# Fitting a nanobody to fungal FK506-binding protein 1

This site on fungal FK506-binding protein 1 poses a mixed chemical problem: an aromatic, water-avoiding pocket lies among loops and charged side chains. A binder has to cover the nonpolar surface while accommodating the polar groups around it. All structures and binding effects described here are predictions and may be mistaken.

Target sequence: MSEVIEGNVKIDRISPGDGATFPKTGDLVTIHYTGTLENGQKFDSSVDRGSPFQCNIGVGQVIKGWDVGIPKLSVGEKARLTIPGPYAYGPRGFPGLIPPNSTLVFDVELLKVN

Starting nanobody: QVQLVETGGGLVQPGGSLRLSCTASGFTVNDLLMRWVRQAPGKGLEWLSGIARYTGLTTYADSVKGRFTISRDNAKNTLYLQMNSLQPDDTAVYFCAAHSFKYIVFAYNPNSKEYWGQGTQVTVSS

Modelled complex:
């Protein structure tokens, strides 16, 4: 059963985390991700590059779908975030990579908070 | 020093084909988002096609989908655009471009850089 949150972002939990350590606004998170278009075609992956991604969550450093979705995960959790265009790259997209108004799918693993 | 050099432009009759090449130096084409962009006489820049770093995901503008094919040869460090079924309104200067960014998920990429070639003229005329 899927959880739907702000912006119609969908969370499908794949593998549980510790159930206790959740990111707070401004926390530094460390994440592995794989991003695909809705048709399954991969546009980017931190896993393929062999280095995890870090950002401060909840503060607008990343797309809105991550800012609302990632804090719902606990450390160690793997989940799929399905993010509609308005909470991703919107009508502009990312020219040459993400078409306008694309729904994006991210398989994420929350590795670390702080 | 980053350089992009386009070749393969020229005069072609309507319905014809051309293959553009873009040879890169100073970086590996696999590591950046590579794009083809054109500018027709008196018009602004029109994005045509892109190929994603590492994954190789290709994208196309509707105006060229089905007629143009982007590809890359990592061993030759070269980007290609195969253009088929060319018509007079495809007449333009065609540019190879590279876009460097660290993580796509950032809402703002302060280390983002774009690199452009000099362009190659394609003229489609009887």
């Amino acid at each position: 059963m899927s959880e739907v949150i702000e912006g119609n972002v969908k969370i499908d939990r794949i593998s549980p985390g510790d159930g206790a350590t959740f990111p707070k606004t401004g926390d530094l998170v460390t994440i592995h991700y794989t991003g695909t278009l809705e048709n399954g075609q991969k546009f980017d992956s931190s896993v393929d590059r062999g280095s995890p991604f870090q950002c401060n969550i909840g503060v607008g450093q990343v797309i809105k779908g991550w800012d609302v979705g990632i804090p719902k995960l606990s450390v160690g959790e793997k989940a799929r975030l399905t993010i509609p265009g308005p909470y991703a790259y919107g009508p502009r997209g990312f020219p040459g990579l993400i078409p306008p108004n694309s729904t994006l799918v991210f398989d994420v693993e929350l590795l670390k908070v702080n | 020093q980053v350089q992009l050099v386009e070749t393969g432009g020229g005069l072609v009759q309507p319905g014809g084909s051309l293959r553009l090449s873009c040879t890169a130096s100073g970086f590996t084409v696999n590591d950046l988002l590579m794009r083809w962009v054109r500018q027709a006489p008196g018009k602004g820049l029109e994005w045509l096609s892109g190929i994603a770093r590492y994954t190789g995901l290709t994208t196309y503008a509707d105006s060229v989908k089905g007629r143009f094919t982007i590809s890359r040869d990592n061993a030759k460090n070269t980007l290609y655009l195969q253009m088929n079924s060319l018509q007079p309104d495809d007449t333009a200067v065609y540019f190879c471009a590279a876009h460097s960014f660290k993580y796509i998920v950032f809402a703002y990429n302060p280390n983002s850089k774009e690199y452009w070639g000099q362009g190659t003229q394609v003229t489609v005329s009887s």

Numbering runs sequentially along each chain, without an antibody scheme. Initially, the binder's CDR3 loop reaches into the pocket, setting V105 against target F53, W66 and F106, while CDR2 meets target L37, Q41, K42 and F43. Each round edits the template, meaning the best design so far.

## 1. Positions 59 and 104

T to A at position 59 and I to F at position 104 give higher predicted affinity, and both enter the template. In CDR2, A59 stays against target G96 but gives up threonine's hydrogen bond to it. In CDR3, F104 keeps contact with target F43, D44, F94 and L97, and its backbone hydrogen bond moves from target Y89 to D44. Binder R53 loses its salt bridge to that aspartate. The ring may fill this aromatic patch better, though this round cannot separate the edits.

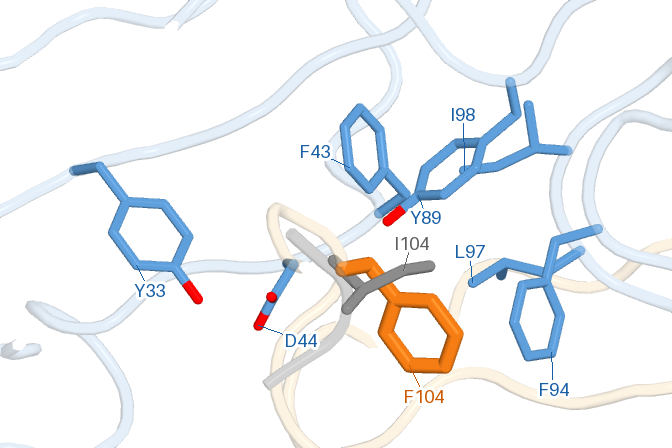
I to F at position 104, with the old side chain gray, the new one orange, and target residues including F43, D44 and F94 blue. Throughout, dashed lines are the polar contacts of just the one model drawn; some don't hold up in repeat predictions, and the text doesn't count them.

## 2. Position 108

Y to F at position 108 leaves predicted affinity essentially unchanged, so the template stands. This CDR3 ring still meets target R92 and F94 and adds Y89. The hydroxyl appears to contribute little in this template.

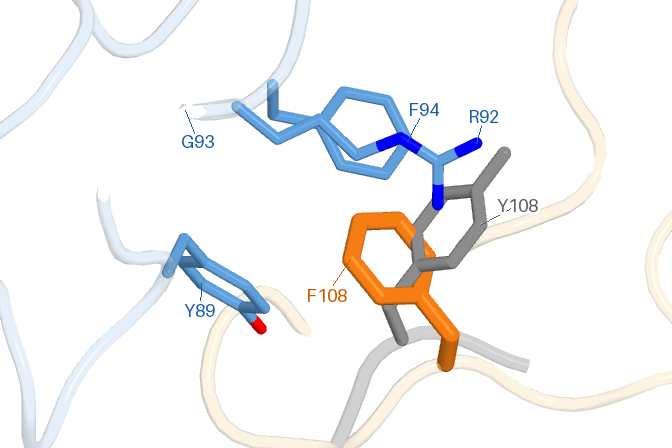
Y to F at position 108, with target Y89, R92 and F94.

## 3. Positions 57 and 105

With L to E at position 57 and V to I at position 105, predicted affinity is much lower. The complex cannot be modelled reliably, leaving only the old contacts as clues. Binder L57 lies against target L37, Q41, K42 and F43, where a charge may be costly to bury. Binder V105 sits among target Y33, F53, V62, W66 and F106, possibly without room for another carbon. Either edit could be responsible.

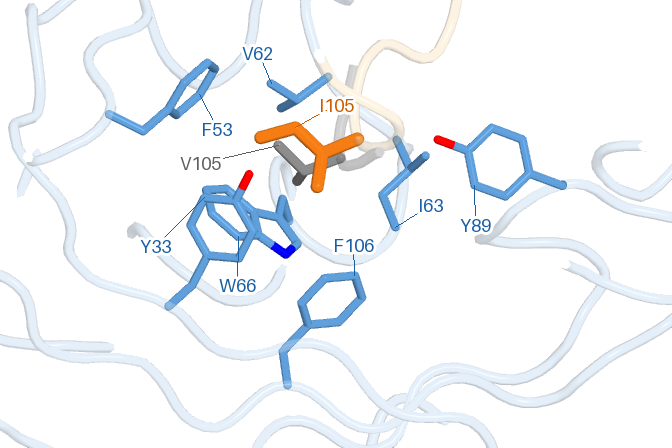
V to I at position 105, with target Y33, F53, W66 and F106.

## 4. Position 53

R to G at position 53 lowers predicted affinity and leaves the binder's placement uncertain. This CDR2 arginine rests against target R49 despite their like charges. Glycine removes the repulsion, but may make the loop too flexible.

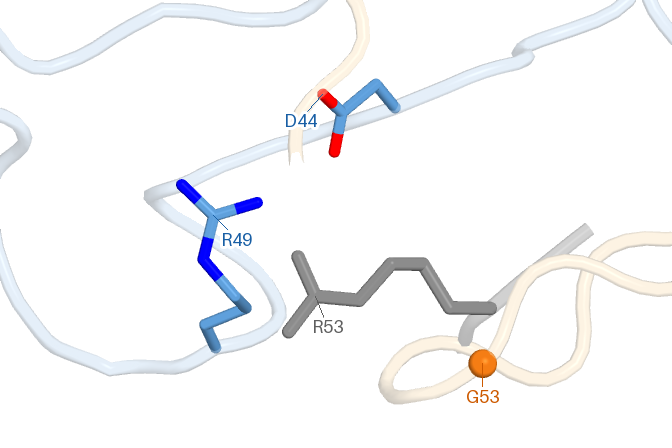
R to G at position 53, with target D44 and R49.

## 5. Positions 106 and 110

F to Y at position 106 and P to R at position 110 raise predicted affinity, and both CDR3 edits are kept. Y106 preserves the contact with target F53 and the backbone hydrogen bond to target Y89, but leaves V62. Binder Y108 now also touches target Y89. Position 110 has no consistent partner before or after, and the contacts do not clearly explain the gain.

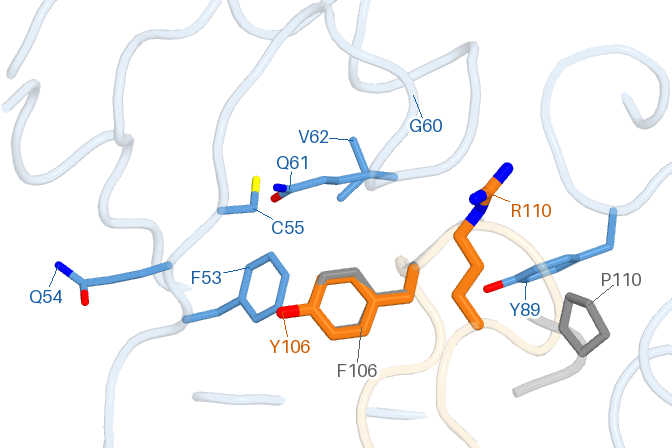
F to Y at position 106 and P to R at position 110, with target F53, V62 and Y89.

## 6. Position 59

After A to L at position 59, predicted affinity is far lower, and no dependable complex emerges. The template's alanine sits against target G96 and L97. Leucine is probably too bulky for such a close approach to that loop.

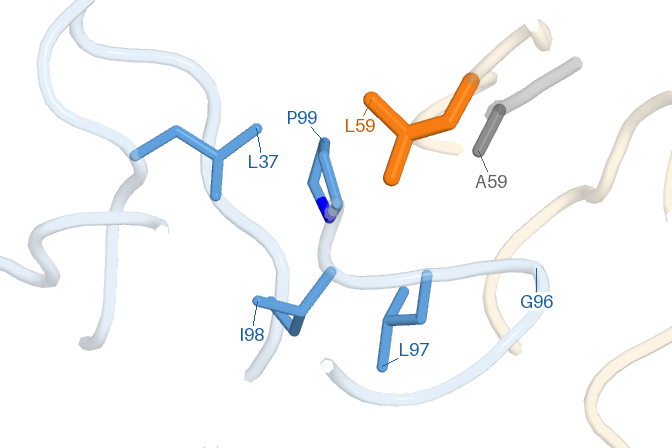
A to L at position 59, with target G96 and L97.

## 7. Positions 50 and 59

G to T at position 50 with A to T at position 59 sharply lowers predicted affinity, leaving the binding geometry unresolved. Binder G50 grazes target G96, which A59 also contacts, so two branched side chains may crowd this spot. The starting design accommodates T59, which casts suspicion on T50 or the combination.

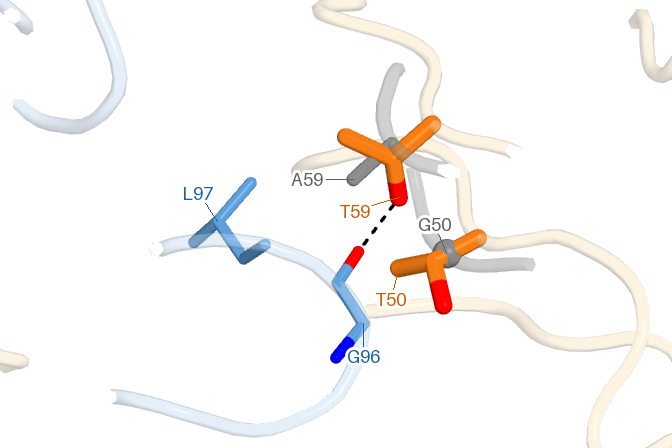
G to T at position 50 and A to T at position 59, with target G96 and L97.

## 8. Positions 53 and 99

Pairing R to M at position 53 with H to E at position 99 gives much lower predicted affinity and no trustworthy structure. Methionine removes a like charge beside target R49, while glutamate replaces a CDR3 histidine lying against target F94. A carboxylate may suit that nonpolar ring poorly, but neither edit is tested alone.

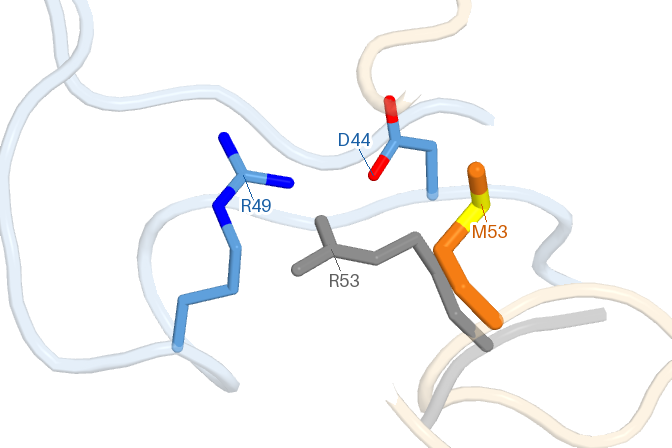
R to M at position 53, with target D44 and R49.

## 9. Position 57

L to Y at position 57 makes little difference to predicted affinity, and leucine stays. Tyrosine retains the contacts with target L37, Q41, K42 and F43 and also reaches L97. This surface seems to accept a larger residue without rewarding it.

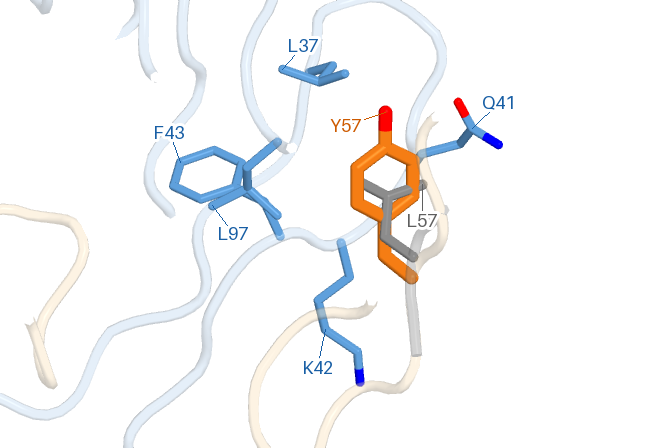
L to Y at position 57, with target L37, F43 and L97.

## 10. Position 108

Y to F at position 108, made on the current template, yields far lower predicted affinity and no reliable placement. Here binder Y108 touches target Y89, R92 and F94 and forms a hydrogen bond to R92 that is absent in round 2. Losing that bond may explain why the same edit now matters.

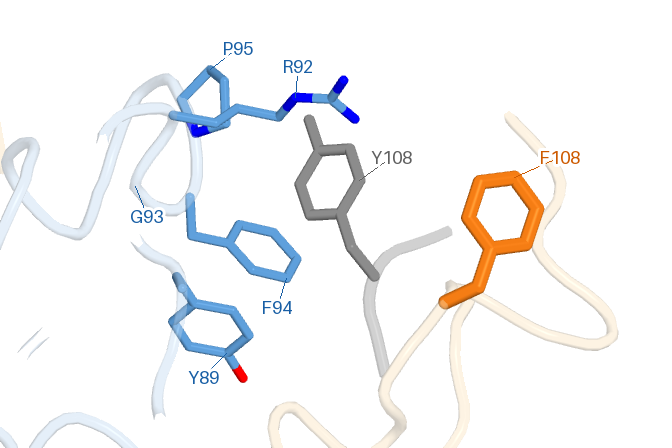
Y to F at position 108, with target Y89, R92 and F94.

## 11. Positions 104 and 106

F to I at position 104 and Y to F at position 106 restore two starting residues, and predicted affinity is much lower. The backbone hydrogen bond of binder 104 returns from target D44 to Y89, while binder 106 loses its own to Y89. Binder R53 regains its salt bridge, but Y54, T55 and L57 each lose a contact, suggesting that CDR3 influences how CDR2 sits.

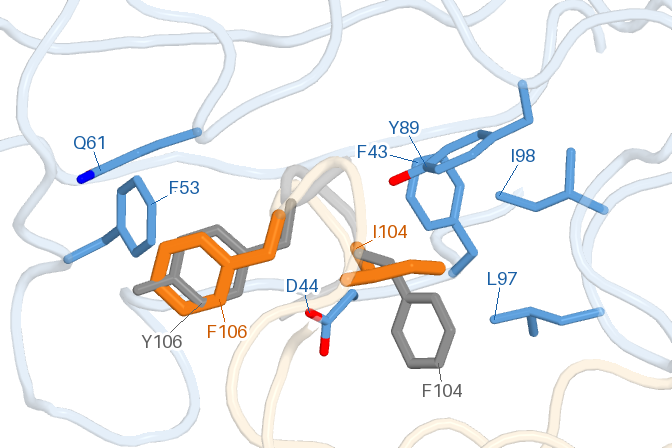
F to I at position 104 and Y to F at position 106, with target D44, F53 and Y89.

## 12. Position 106

Y to T at position 106 lowers predicted affinity greatly. Threonine loses the contact with target F53 and the backbone bond to Y89, which it only brushes. Binder Y103 also parts from target R49, and binder F104 from target F94. A ring here probably helps seat the surrounding loop.

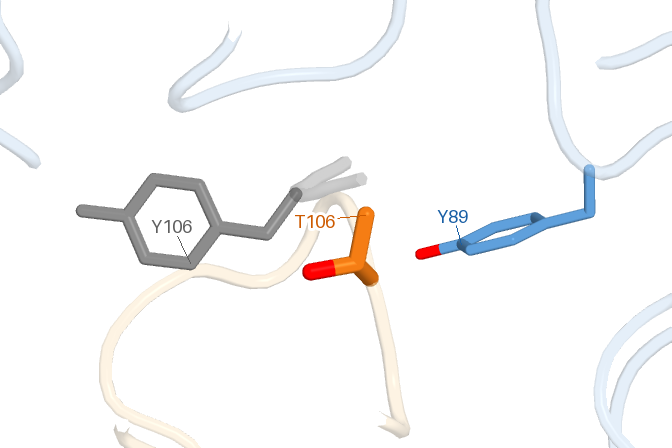
Y to T at position 106 near target Y89, with the old binder overlaid on the new pose.

## 13. Position 53

With R to P at position 53, predicted affinity is higher, and proline joins the template. It only skims target F43 and R49, but binder T55 gains contact with F43, and the backbone of binder K102 hydrogen-bonds to R49. Like glycine, proline removes the repulsive charge, but it also restricts the backbone, which may account for their opposite outcomes.

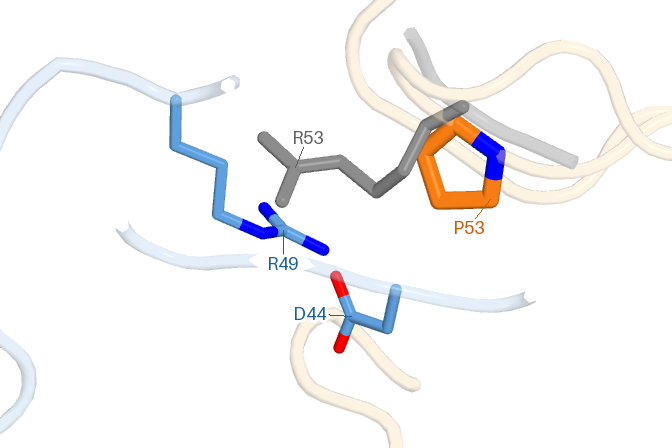
R to P at position 53, with target D44 and R49.

## 14. Position 104

F to I at position 104, on its own, makes predicted affinity far lower. Isoleucine keeps the ring's partners and adds target Y89, yet binder F101 loses contact with target F94. Phenylalanine's advantage, now isolated, plausibly lies in its shape and its support of neighbouring residues.

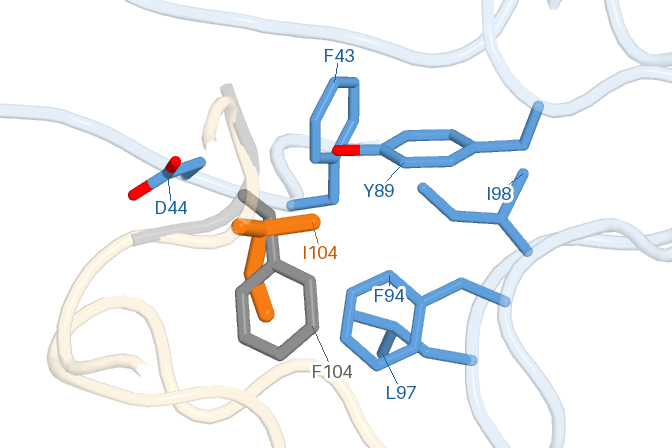
F to I at position 104, with target F43, Y89, F94 and L97.

## 15. Position 108

Y to F at position 108 gives lower predicted affinity on this template. Contacts with target Y89, R92 and F94 persist, but a hydrogen bond to the backbone of target G93 disappears. The hydroxyl apparently helps anchor an aromatic ring here.

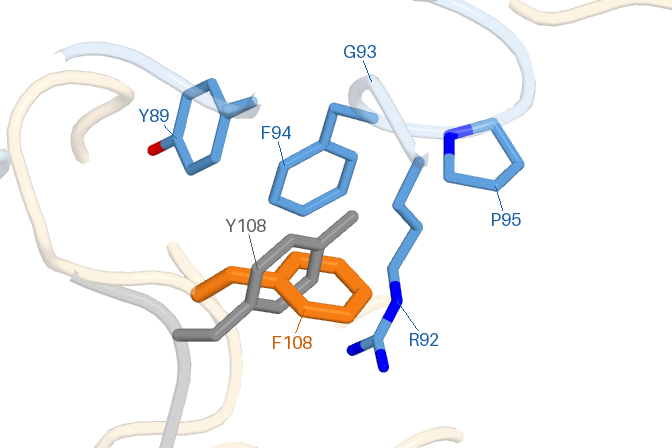
Y to F at position 108, with target R92, G93 and F94.

## 16. Position 54

Following Y to Q at position 54, predicted affinity is much lower. The CDR2 tyrosine lies against target helix residues D48 and R49, whereas glutamine finds no lasting partner. Binder K102 loses its bond to R49, and framework W47 leaves target P95. The broad ring may steady this side of the interface.

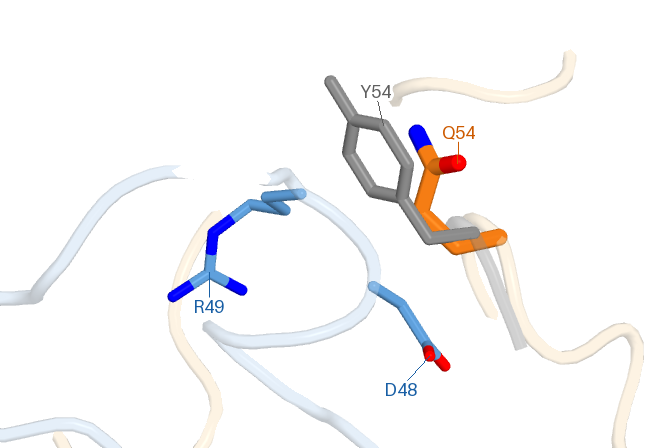
Y to Q at position 54, with target D48 and R49.

## 17. Position 108

Y to P at position 108 brings higher predicted affinity and is kept. Proline touches only target Y89, giving up R92, F94 and the bond to G93. The contacts do not explain the gain; a stiffer CDR3 may outweigh what the anchored ring provides.

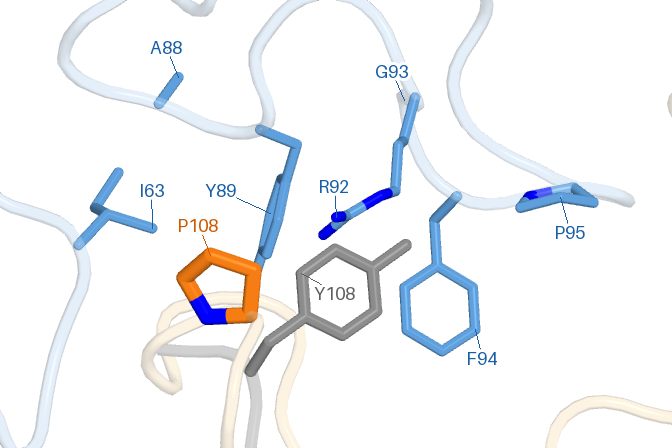
Y to P at position 108, with target Y89, R92, G93 and F94.

## What this target wants

The best design comes from round 17: QVQLVETGGGLVQPGGSLRLSCTASGFTVNDLLMRWVRQAPGKGLEWLSGIAPYTGLTAYADSVKGRFTISRDNAKNTLYLQMNSLQPDDTAVYFCAAHSFKYFVYAPNRNSKEYWGQGTQVTVSS

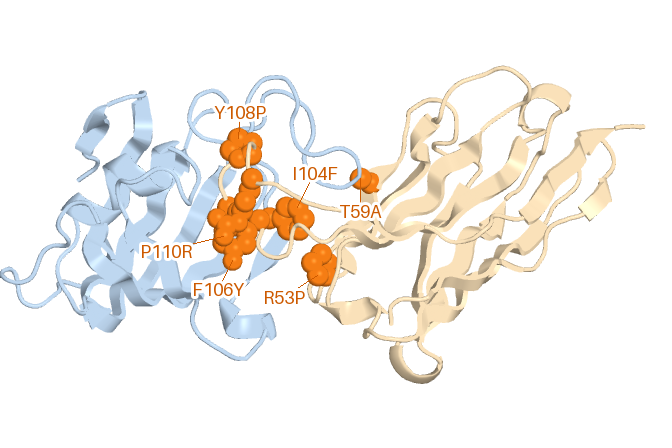
The final complex, with the target pale blue, the binder pale orange and side chains that differ from the start as orange spheres.

This binder carries P53, A59, F104, Y106, P108 and R110. Its predicted affinity is far higher than the starting design's, with moderate confidence in the modelled interface.

The predictions favor a hydrophobic CDR3 core: phenylalanine at 104 against target F43, F94 and L97, valine retained at 105 in the pocket, and an aromatic ring at 106 against target F53. Backbone hydrogen bonds to target D44, Q61, I63 and Y89 secure this segment. In CDR2, they favor tyrosine at 54, leucine or tyrosine at 57, and small residues at 50 and 59 facing target G96. Proline suits 53 and 108, possibly by shaping the loops. The evidence at 50, 99, 105 and 110 comes only from paired edits.

The predictions argue against glycine at 53, bulk at 59, and removing the rings at 54, 104 or 106. Phenylalanine at 108 offers no gain and can be costly, while glutamate at 57 or 99 remains suspect. Extra contacts alone do not reliably raise predicted affinity at this site.